An exposed leucine, set in a loop just past three consecutive glutamates, was the most distinctive residue of this site on a phage associated protein from Neisseria. The binder was an antibody Fv. All structures and binding outcomes described here were estimated by computation, and none was measured.

Target sequence: MIDGIVSGKLQLKPKMLKTRRGTDYLIAKMTVYGYAAGNLRAVEMNADVIAFDRKLCHDLMQYEQGSILSICGVIRPVDEEELGGRETVLKITAMRIVDGYIYGQAKGKGRLFRLTV

Starting design: VH: QVQLVQSGAEVKKPGSSVKVSCKASGGNIKIYTISWVRQAPGQGLEWMGGIFLIFDTINYAQKFQGRVTITADESTSTAYMELSSLRSEDTAVYYCARTPGSERNPLRPFTPILDIWGQGTTVTVSS VL: QSALTQPASVSASPGQSITISCTGTSSDVGNLNNVSWYQQHPGKAPKLLIFDASKRPSGVSHRFSGSKSGNTASLTISGLQAEDEADYYCASIPELFTLVFGTGTKVTVL

Predicted structure:
């Protein structure tokens, strides 16, 4: 498990769901950008994002498909095995949206980028 | 070694309903997504909806909203699709199909990928 | 929900390569890697060939490859064989918990 920040693009509009107890949570899917070690080349990874904090869920729902954002949270790299391929997907429990300037711009579709790993 | 086994062919009159079952064996249906897909004779594939048990959610294609009901019984690992107010254009083969999941990665199946399919159930709607 | 557009048919001789296009919009193809491809022989259920635009499940021949550029995904079948004669469908995910198929392509081996 890694506490960290990722930056990337929402592949789809985030979706609000309810637990059996009626508590809201949010699911999102991102393309996360970073650099491969030793060559500085951009690396794209799939990330599956879940959020439980009510305010965070509401804030994430303000983003659209294709929006660029940075998320702070618990990051778990997981290898995909069910389809016979090996690929690392990031599983992220989001704790907060990072960069308050980008957050303010996100209501107006902000355009700032951060590259993190 | 997961298999999806569907109920047998049905002949129905217009205005009636049909309920097709899809039994999963060799896995835990709770971590799967089960989608329903139909194919009219000589036509393409059409996604009708899916049940996403780990997320306690069911989603339907807009075209079928209000006529289709998808349910599941976790204790028997069986999903069901019921289509009401049948018309002749509902004559088709109805498939169930799964999106895989695992106990280690239970959040995976919110983007459907249909890796295992049932054998299909032919539904004929005629007077 | 709009179907993804595929050519109605494609044909080639054994040993040749063919490419099947699957065209959508930025919202169902361009902005995501969640395109899958399915092969269907007559009277049979479909079979998954490609997922996440370019990945092959285990047991699928390396003659099948997938790619995506802009709003178009492509399936390439190299070294065409008689058993490749089938219908082929792309599929995409326009929203979470949703799937949409393409119009389908009939491949004929001459």
């Amino acid at each position: 498990m890694i506490d960290g920040i990722v930056s990337g693009k929402l592949q789809l509009k985030p979706k609000m769901l309810k637990t059996r107890r009626g508590t809201d949570y949010l699911i999102a899917k991102m393309t996360v950008y970073g650099y491969a070690a030793g060559n500085l080349r951009a690396v794209e990874m799939n990330a599956d994002v879940i959020a439980f904090d009510r305010k965070l869920c509401h804030d994430l729902m303000q983003y659209e498909q294709g929006s660029i954002l940075s998320i702070c949270g618990v990051i778990r790299p997981v290898d995909e095995e069910e389809l016979g391929g090996r690929e690392t997907v990031l599983k992220i429990t989001a704790m907060r949206i990072v960069d308050g300037y980008i957050y303010g711009q996100a209501k107006g579709k902000g355009r700032l980028f951060r590259l993190t790993v | 070694q997961v298999q999806l086994v569907q109920s047998g062919a049905e002949v129905k009159k217009p205005g009636s309903s049909v309920k097709v079952s899809c039994k999963a064996s060799g896995g835990n249906i709770k971590i799967y997504t089960i989608s329903w897909v139909r194919q009219a004779p000589g036509q393409g594939l059409e996604w009708m909806g899916g049940i996403f048990l780990i997320f306690d959610t069911i989603n339907y294609a807009q075209k079928f909203q209000g006529r289709v009901t998808i349910t599941a019984d976790e204790s028997t690992s069986t999903a069901y699709m019921e289509l009401s107010s049948l018309r002749s254009e509902d004559t088709a083969v109805y498939y169930c199909a799964r999106t895989p999941g695992s106990e280690r990665n239970p959040l995976r199946p919110f983007t459907p990928i249909l890796d295992i399919w049932g054998q299909g159930t032919t539904v004929t709607v005629s007077s | 929900q709009s179907a993804l557009t595929q050519p109605a048919s494609v044909s080639a001789s054994p040993g040749q390569s063919i490419t099947i296009s699957c065209t959508g919009t930025s919202s169902d193809v361009g902005n995501l890697n969640n395109v899958s491809w399915y092969q269907q022989h007559p009277g049979k259920a479909p079979k998954l060939l490609i997922f996440d635009a370019s990945k092959r499940p285990s047991g699928v021949s390396h003659r099948f490859s997938g790619s995506k550029s802009g709003n178009t995904a492509s399936l390439t079948i190299s070294g065409l064989q008689a058993e490749d004669e089938a219908d082929y469908y792309c599929a995409s995910i326009p929203e979470l918990f949703t799937l949409v198929f393409g119009t389908g392509t009939k491949v004929t081996v001459l």

Numbering runs sequentially along each chain rather than by an antibody scheme. Binder residues carry VH or VL, and residues without a prefix belong to the target.

The leucine was L83, which both chains touched. CDR-H3 lay across I27 and K29 and reached the acidic E80 and E82, while CDR-L1 and CDR-L3 met the stretch from Q11 to L17. Each candidate was compared with the parent sequence, the best design up to that point.

The VH R104D variant was predicted to bind about as strongly as the parent sequence. This CDR-H3 arginine had only grazed E81, and the aspartate kept no consistent contact, so the charge reversal apparently had little to disturb. It was not kept.

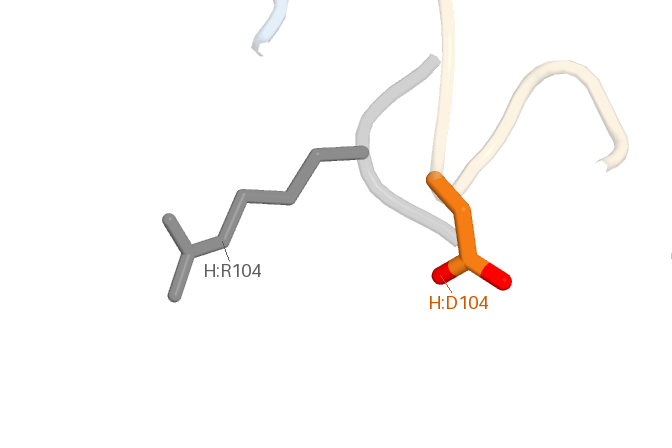
VH R104D with no target residue near enough to draw; close-ups show the old side chain in gray, the new in orange and target residues in blue. Only one of the repeated predictions is pictured each time, with dashes for its possible hydrogen bonds; only those that persist from model to model count as bonds in the text.

Swapped in together, VL D52E and VL L96G greatly impaired predicted binding and were dropped. The CDR-L3 leucine had nestled against L12, P14, K15 and I27, whereas glycine merely brushed L12. In CDR-L2, the longer glutamate brought its negative charge close to E87. Lost hydrophobic contact and charge repulsion were both plausible causes.

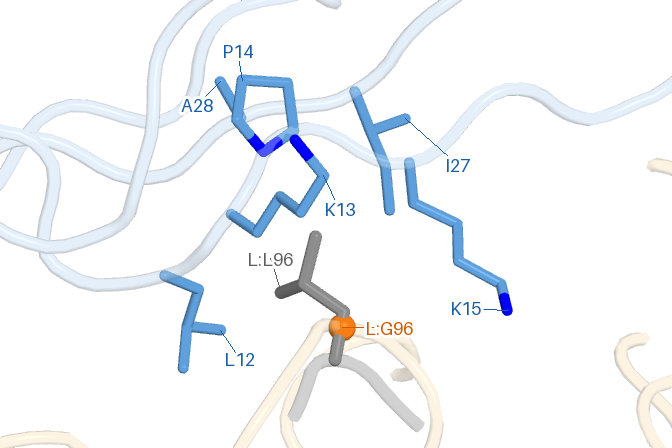
VL L96G beside target L12, P14, K15 and I27.

For modelled binding to the target, VL N34Y was beneficial, and it entered the parent sequence. The CDR-L1 asparagine had hydrogen bonded to Q11. Tyrosine kept such a bond and also rested against Q11, so its ring probably added contact surface without sacrificing the polar interaction. CDR-H3 adjusted too, with VH R108 losing its salt bridge to E80 and settling against E82.

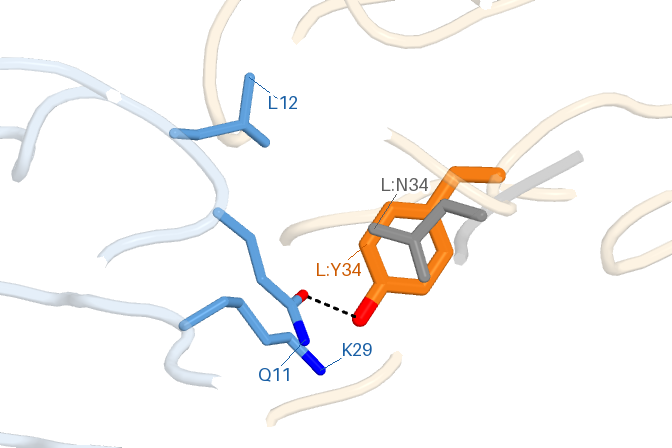
VL N34Y beside target Q11, L12 and K29.

The variant with VH D115L and VL F51G was expected to bind about as strongly as the parent sequence, which stayed in place. The CDR-H3 aspartate and the framework phenylalanine had both leaned on L83, and their replacements largely let go of it. VL K55 picked up contact with L83, which may have compensated.

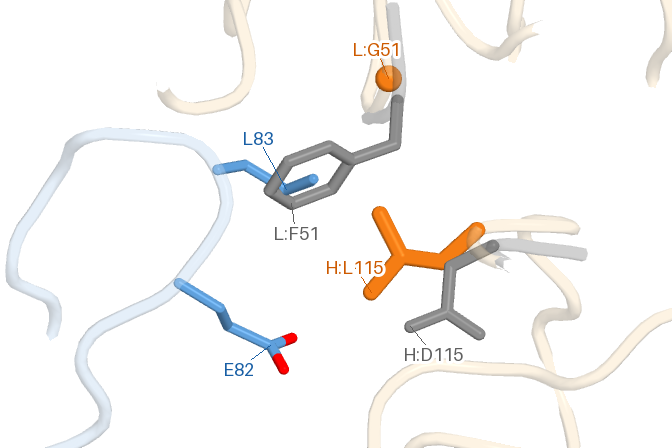
VL F51G and VH D115L beside target E82 and L83.

Introducing VH N105S with VL E95S left predicted binding essentially unaltered, and neither was kept. In CDR-H3, serine preserved the asparagine's hydrogen bonds to E80 and E82, though not the one to K91, suggesting that a small donor sufficed. In CDR-L3, the glutamate's salt bridge to K15 disappeared at no evident net cost.

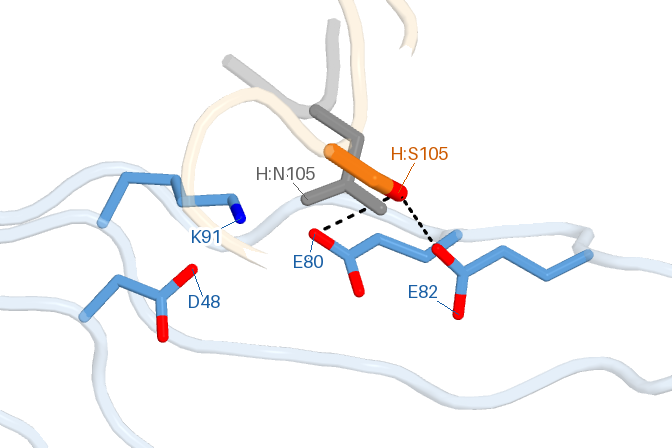
VH N105S beside target D48, E80, E82 and K91.

As far as computed binding went, VH I58E with VL E95Q was detrimental and was set aside. The CDR-H2 isoleucine had lain against R20, but glutamate found no lasting partner despite its complementary charge. Glutamine gave up the K15 salt bridge, and VH N105 lost its hydrogen bond to E80. Since the previous candidate had tolerated losing that salt bridge, suspicion fell more on VH I58E, though it was never tried alone.

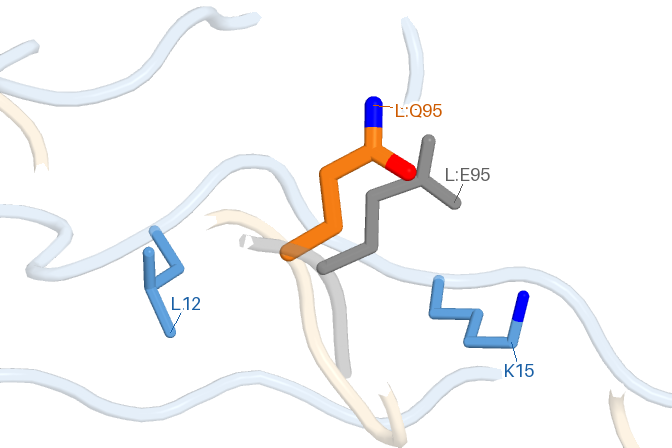
VL E95Q beside target L12 and K15.

The VL I93R variant was predicted to bind far less strongly and was rejected. This CDR-L3 isoleucine had touched L12 only lightly, while arginine pressed against L12 and hydrogen bonded to Q11. CDR-H3, however, lost the contacts of VH L107 with I27, VH F110 with L17 and VH N105 with E82. A long, charged side chain near K29 may have unsettled the neighbouring loop, costing more than its own contacts supplied.

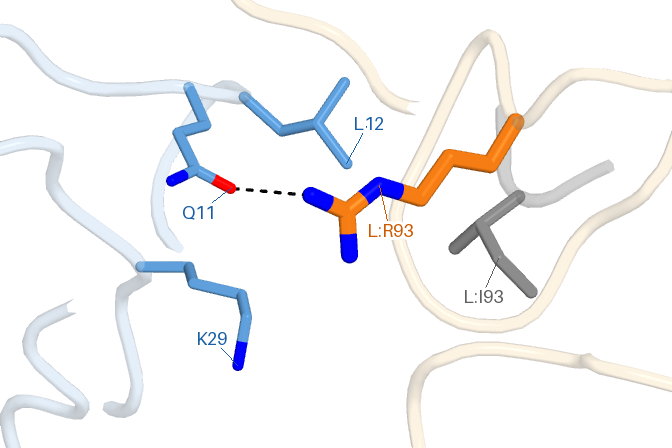
VL I93R beside target Q11, L12 and K29.

Added to the parent sequence, VH P109G and VL L32T boosted modelled binding, and both were carried forward. Neither proline nor glycine at that CDR-H3 position held on to the target, and the CDR-L1 threonine met Q11 and L12 as leucine had. The gains appeared nearby: backbone hydrogen bonds formed from VH L107 to K29 and from VL N33 to Q11, and VL N31 reached Q65. A freer backbone and a smaller side chain may have let the loops settle, but their shares could not be separated.

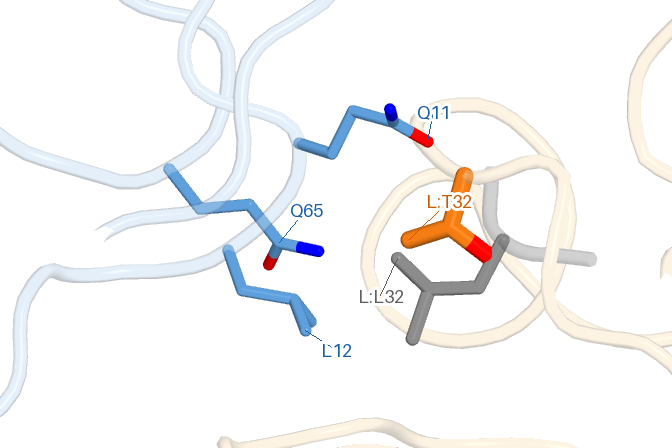
VL L32T beside target Q11, L12 and Q65.

In terms of predicted binding, VL S58R was neutral and was not adopted. This CDR-L2 position hydrogen bonded to L83 backbone to backbone, an interaction that either residue could supply. The arginine's added contact with G84 brought no clear benefit.

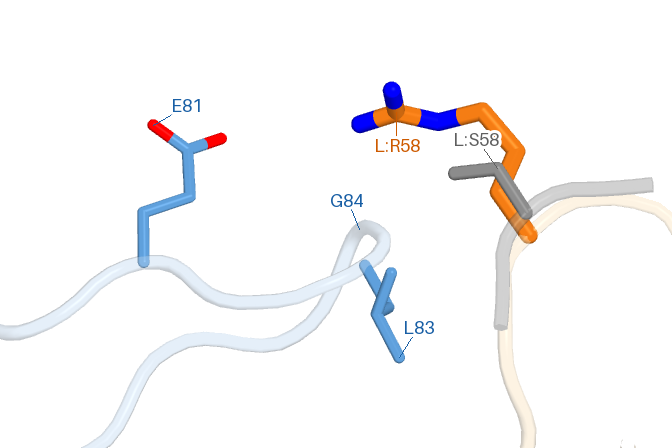
VL S58R beside target E81, L83 and G84.

The candidate combining VH R104D with VL T32L was expected to bind less strongly and was discarded. Aspartate lost the arginine's faint contacts around V78 to E80 and K91, while the restored leucine still met Q11 and L12. The hydrogen bonds from VH L107 to K29 and VH N105 to E82 vanished, pointing to a less well seated CDR-H3 without showing which change was responsible.

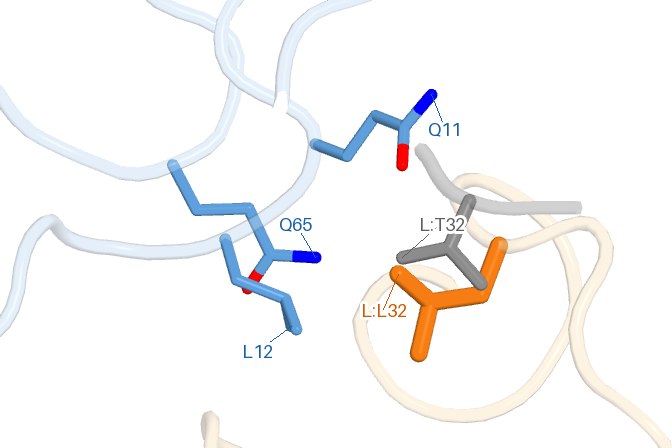
VL T32L beside target Q11, L12 and Q65.

Placed in the parent sequence, VH R108Y impaired computed binding, so the arginine stayed. From CDR-H3 it had formed a salt bridge with E82. Tyrosine lay against E80 and L83 instead, and an uncharged ring was probably a poor substitute for a positive charge on so acidic a stretch.

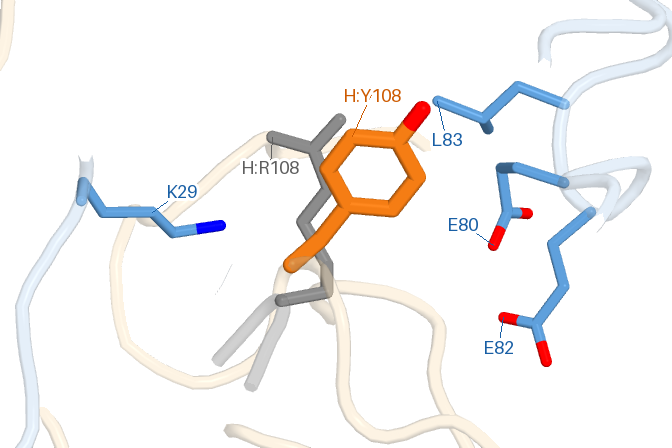
VH R108Y beside target K29, E80, E82 and L83.

Tried alone on the updated parent sequence, VH R104D was neutral for predicted binding and was again left out. It exchanged the arginine's glancing contacts for a backbone hydrogen bond to K91. Unlike VH R108, this arginine had no salt bridge to lose, which likely explained the tolerance.

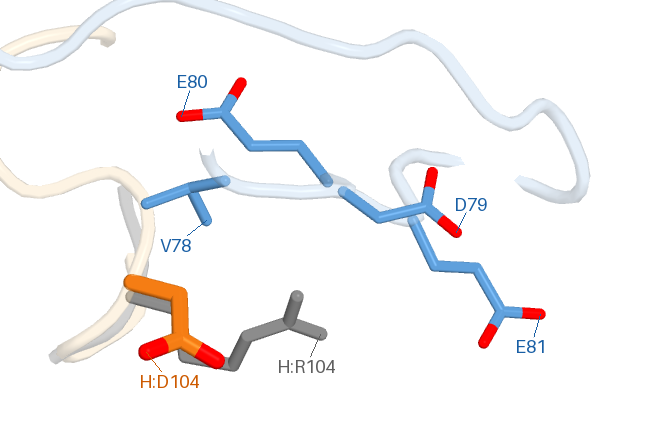
VH R104D beside target V78, D79, E80 and E81.

The variant with VH I58T and VH R104D was modelled to bind about as strongly, and the parent sequence stood. By now VH I58 had no persistent target contact, and threonine made none either. The aspartate only skimmed V78, E80 and K91, so both changes seemed peripheral.

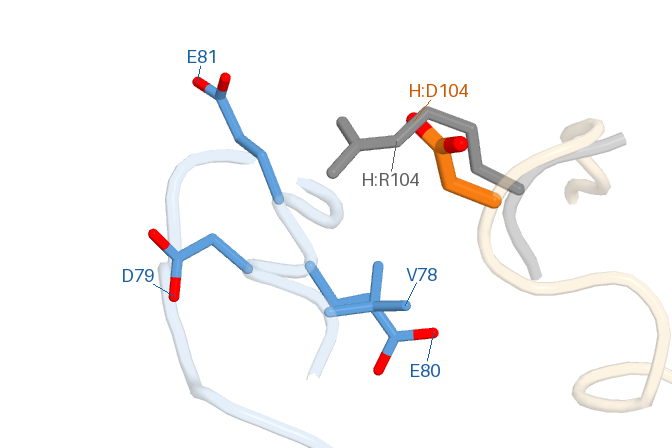
VH R104D beside target V78, D79, E80 and E81.

Swapped in by itself, VH I58T did not appreciably alter predicted binding and was not kept. Both side chains stayed clear of the target. Elsewhere, VH P100 gained contact with L83 and VL F51 lost contact with E82, to no net effect.

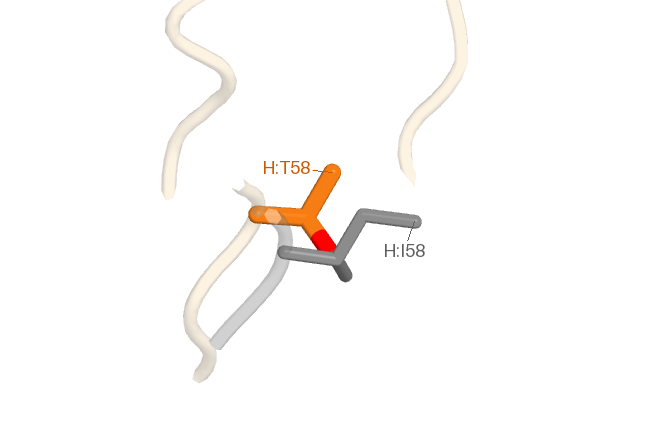
VH I58T, with no target residue near enough to draw.

For expected binding, VH R104D with VH T111L was detrimental, and the pair was dropped. The aspartate made no stable contact, and leucine lay against K29 as the CDR-H3 threonine had. VH L107 came away from I27, however, and VH N105 lost its bond to E82. With VH R104D neutral alone, the bulkier leucine was the likelier cause, though the combination might have mattered.

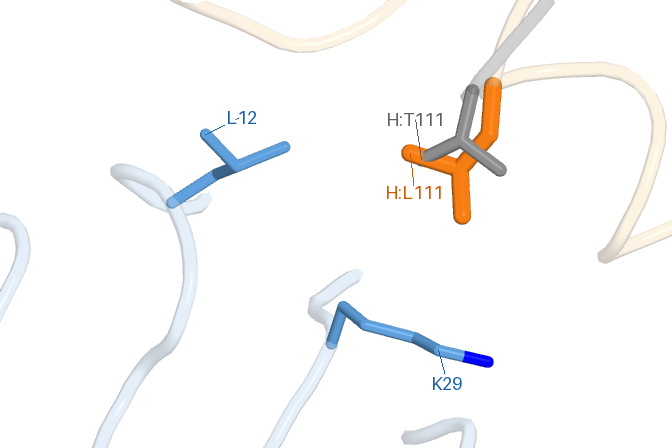
VH T111L beside target L12 and K29.

The VH E103K variant was predicted to bind about as strongly as the parent sequence and did not replace it. Neither side chain at this CDR-H3 position engaged the target, so the added positive charge apparently sat too far from the acidic stretch to help.

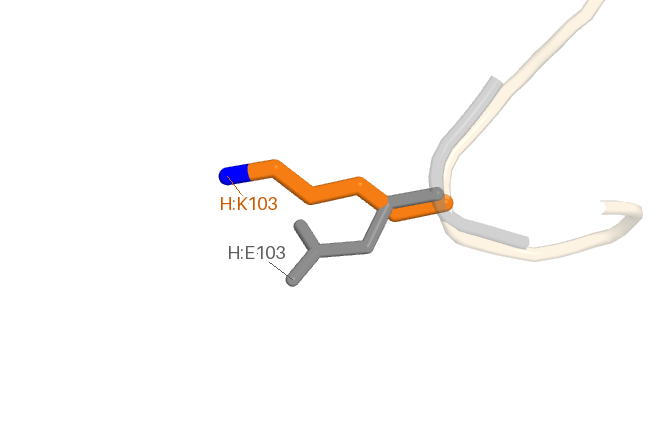
VH E103K, with no target residue near enough to draw.

Introduced together, VH I58T and VL T32L left modelled binding about the same and were not adopted. The threonine stayed off the target, and leucine again met Q11 and L12. The backbone bonds of VH L107 and VL N33 and the contact of VL N31 were lost, while VH T57 reached L17 and VH R104 bonded to K91 through its backbone. Leucine at VL 32 thus did not always carry a net penalty, leaving open how much of the earlier gain belonged to VH P109G.

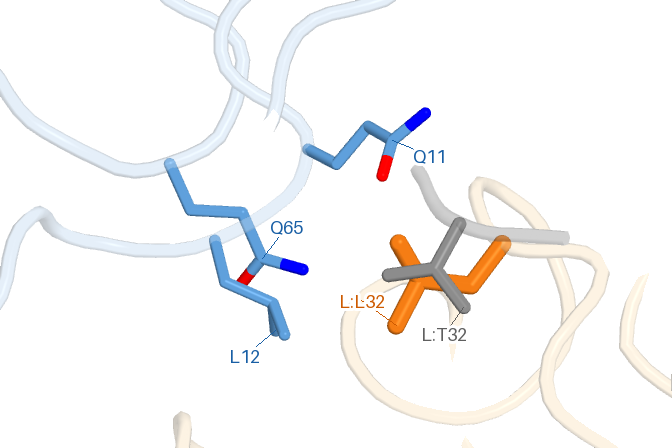
VL T32L beside target Q11, L12 and Q65.

The best design overall carried VL N34Y, VL L32T and VH P109G. It was predicted to bind far more strongly than the starting design, and its interface was modelled with confidence.

Final design: VH: QVQLVQSGAEVKKPGSSVKVSCKASGGNIKIYTISWVRQAPGQGLEWMGGIFLIFDTINYAQKFQGRVTITADESTSTAYMELSSLRSEDTAVYYCARTPGSERNPLRGFTPILDIWGQGTTVTVSS VL: QSALTQPASVSASPGQSITISCTGTSSDVGNTNYVSWYQQHPGKAPKLLIFDASKRPSGVSHRFSGSKSGNTASLTISGLQAEDEADYYCASIPELFTLVFGTGTKVTVL

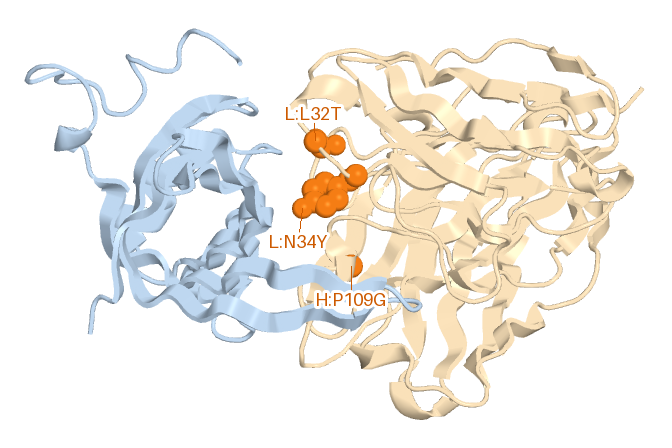
The final complex, with the target in pale blue, the binder in pale orange and side chains that differ from the start as orange spheres.

The predictions favored a binder that covered the surface from Q11 to K29 with uncharged, mostly hydrophobic side chains. Tyrosine at VL 34, which ended up against Q11, L12 and K29, was the one improvement traced to a single change. Isoleucine at VL 93 and leucine at VL 96 covered L12, with the latter extending to P14, K15 and I27, and VH L107 and VH F110 also gathered around I27. Glycine at VH 109 with threonine at VL 32 was favored as a pair, accompanied by backbone hydrogen bonds to K29 and Q11.

On the acidic stretch, the models favored arginine at VH 108 to pair with E82, and accepted a small hydrogen bond donor at VH 105. The contacts around L83 tolerated change, as did VH 103 and, on its own, VH 104. The changes to avoid were arginine at VL 93 and tyrosine at VH 108. Glycine at VL 96, glutamate at VL 52 or VH 58, glutamine at VL 95 and leucine at VH 111 also warranted caution, although each was predicted to weaken binding only as part of a pair.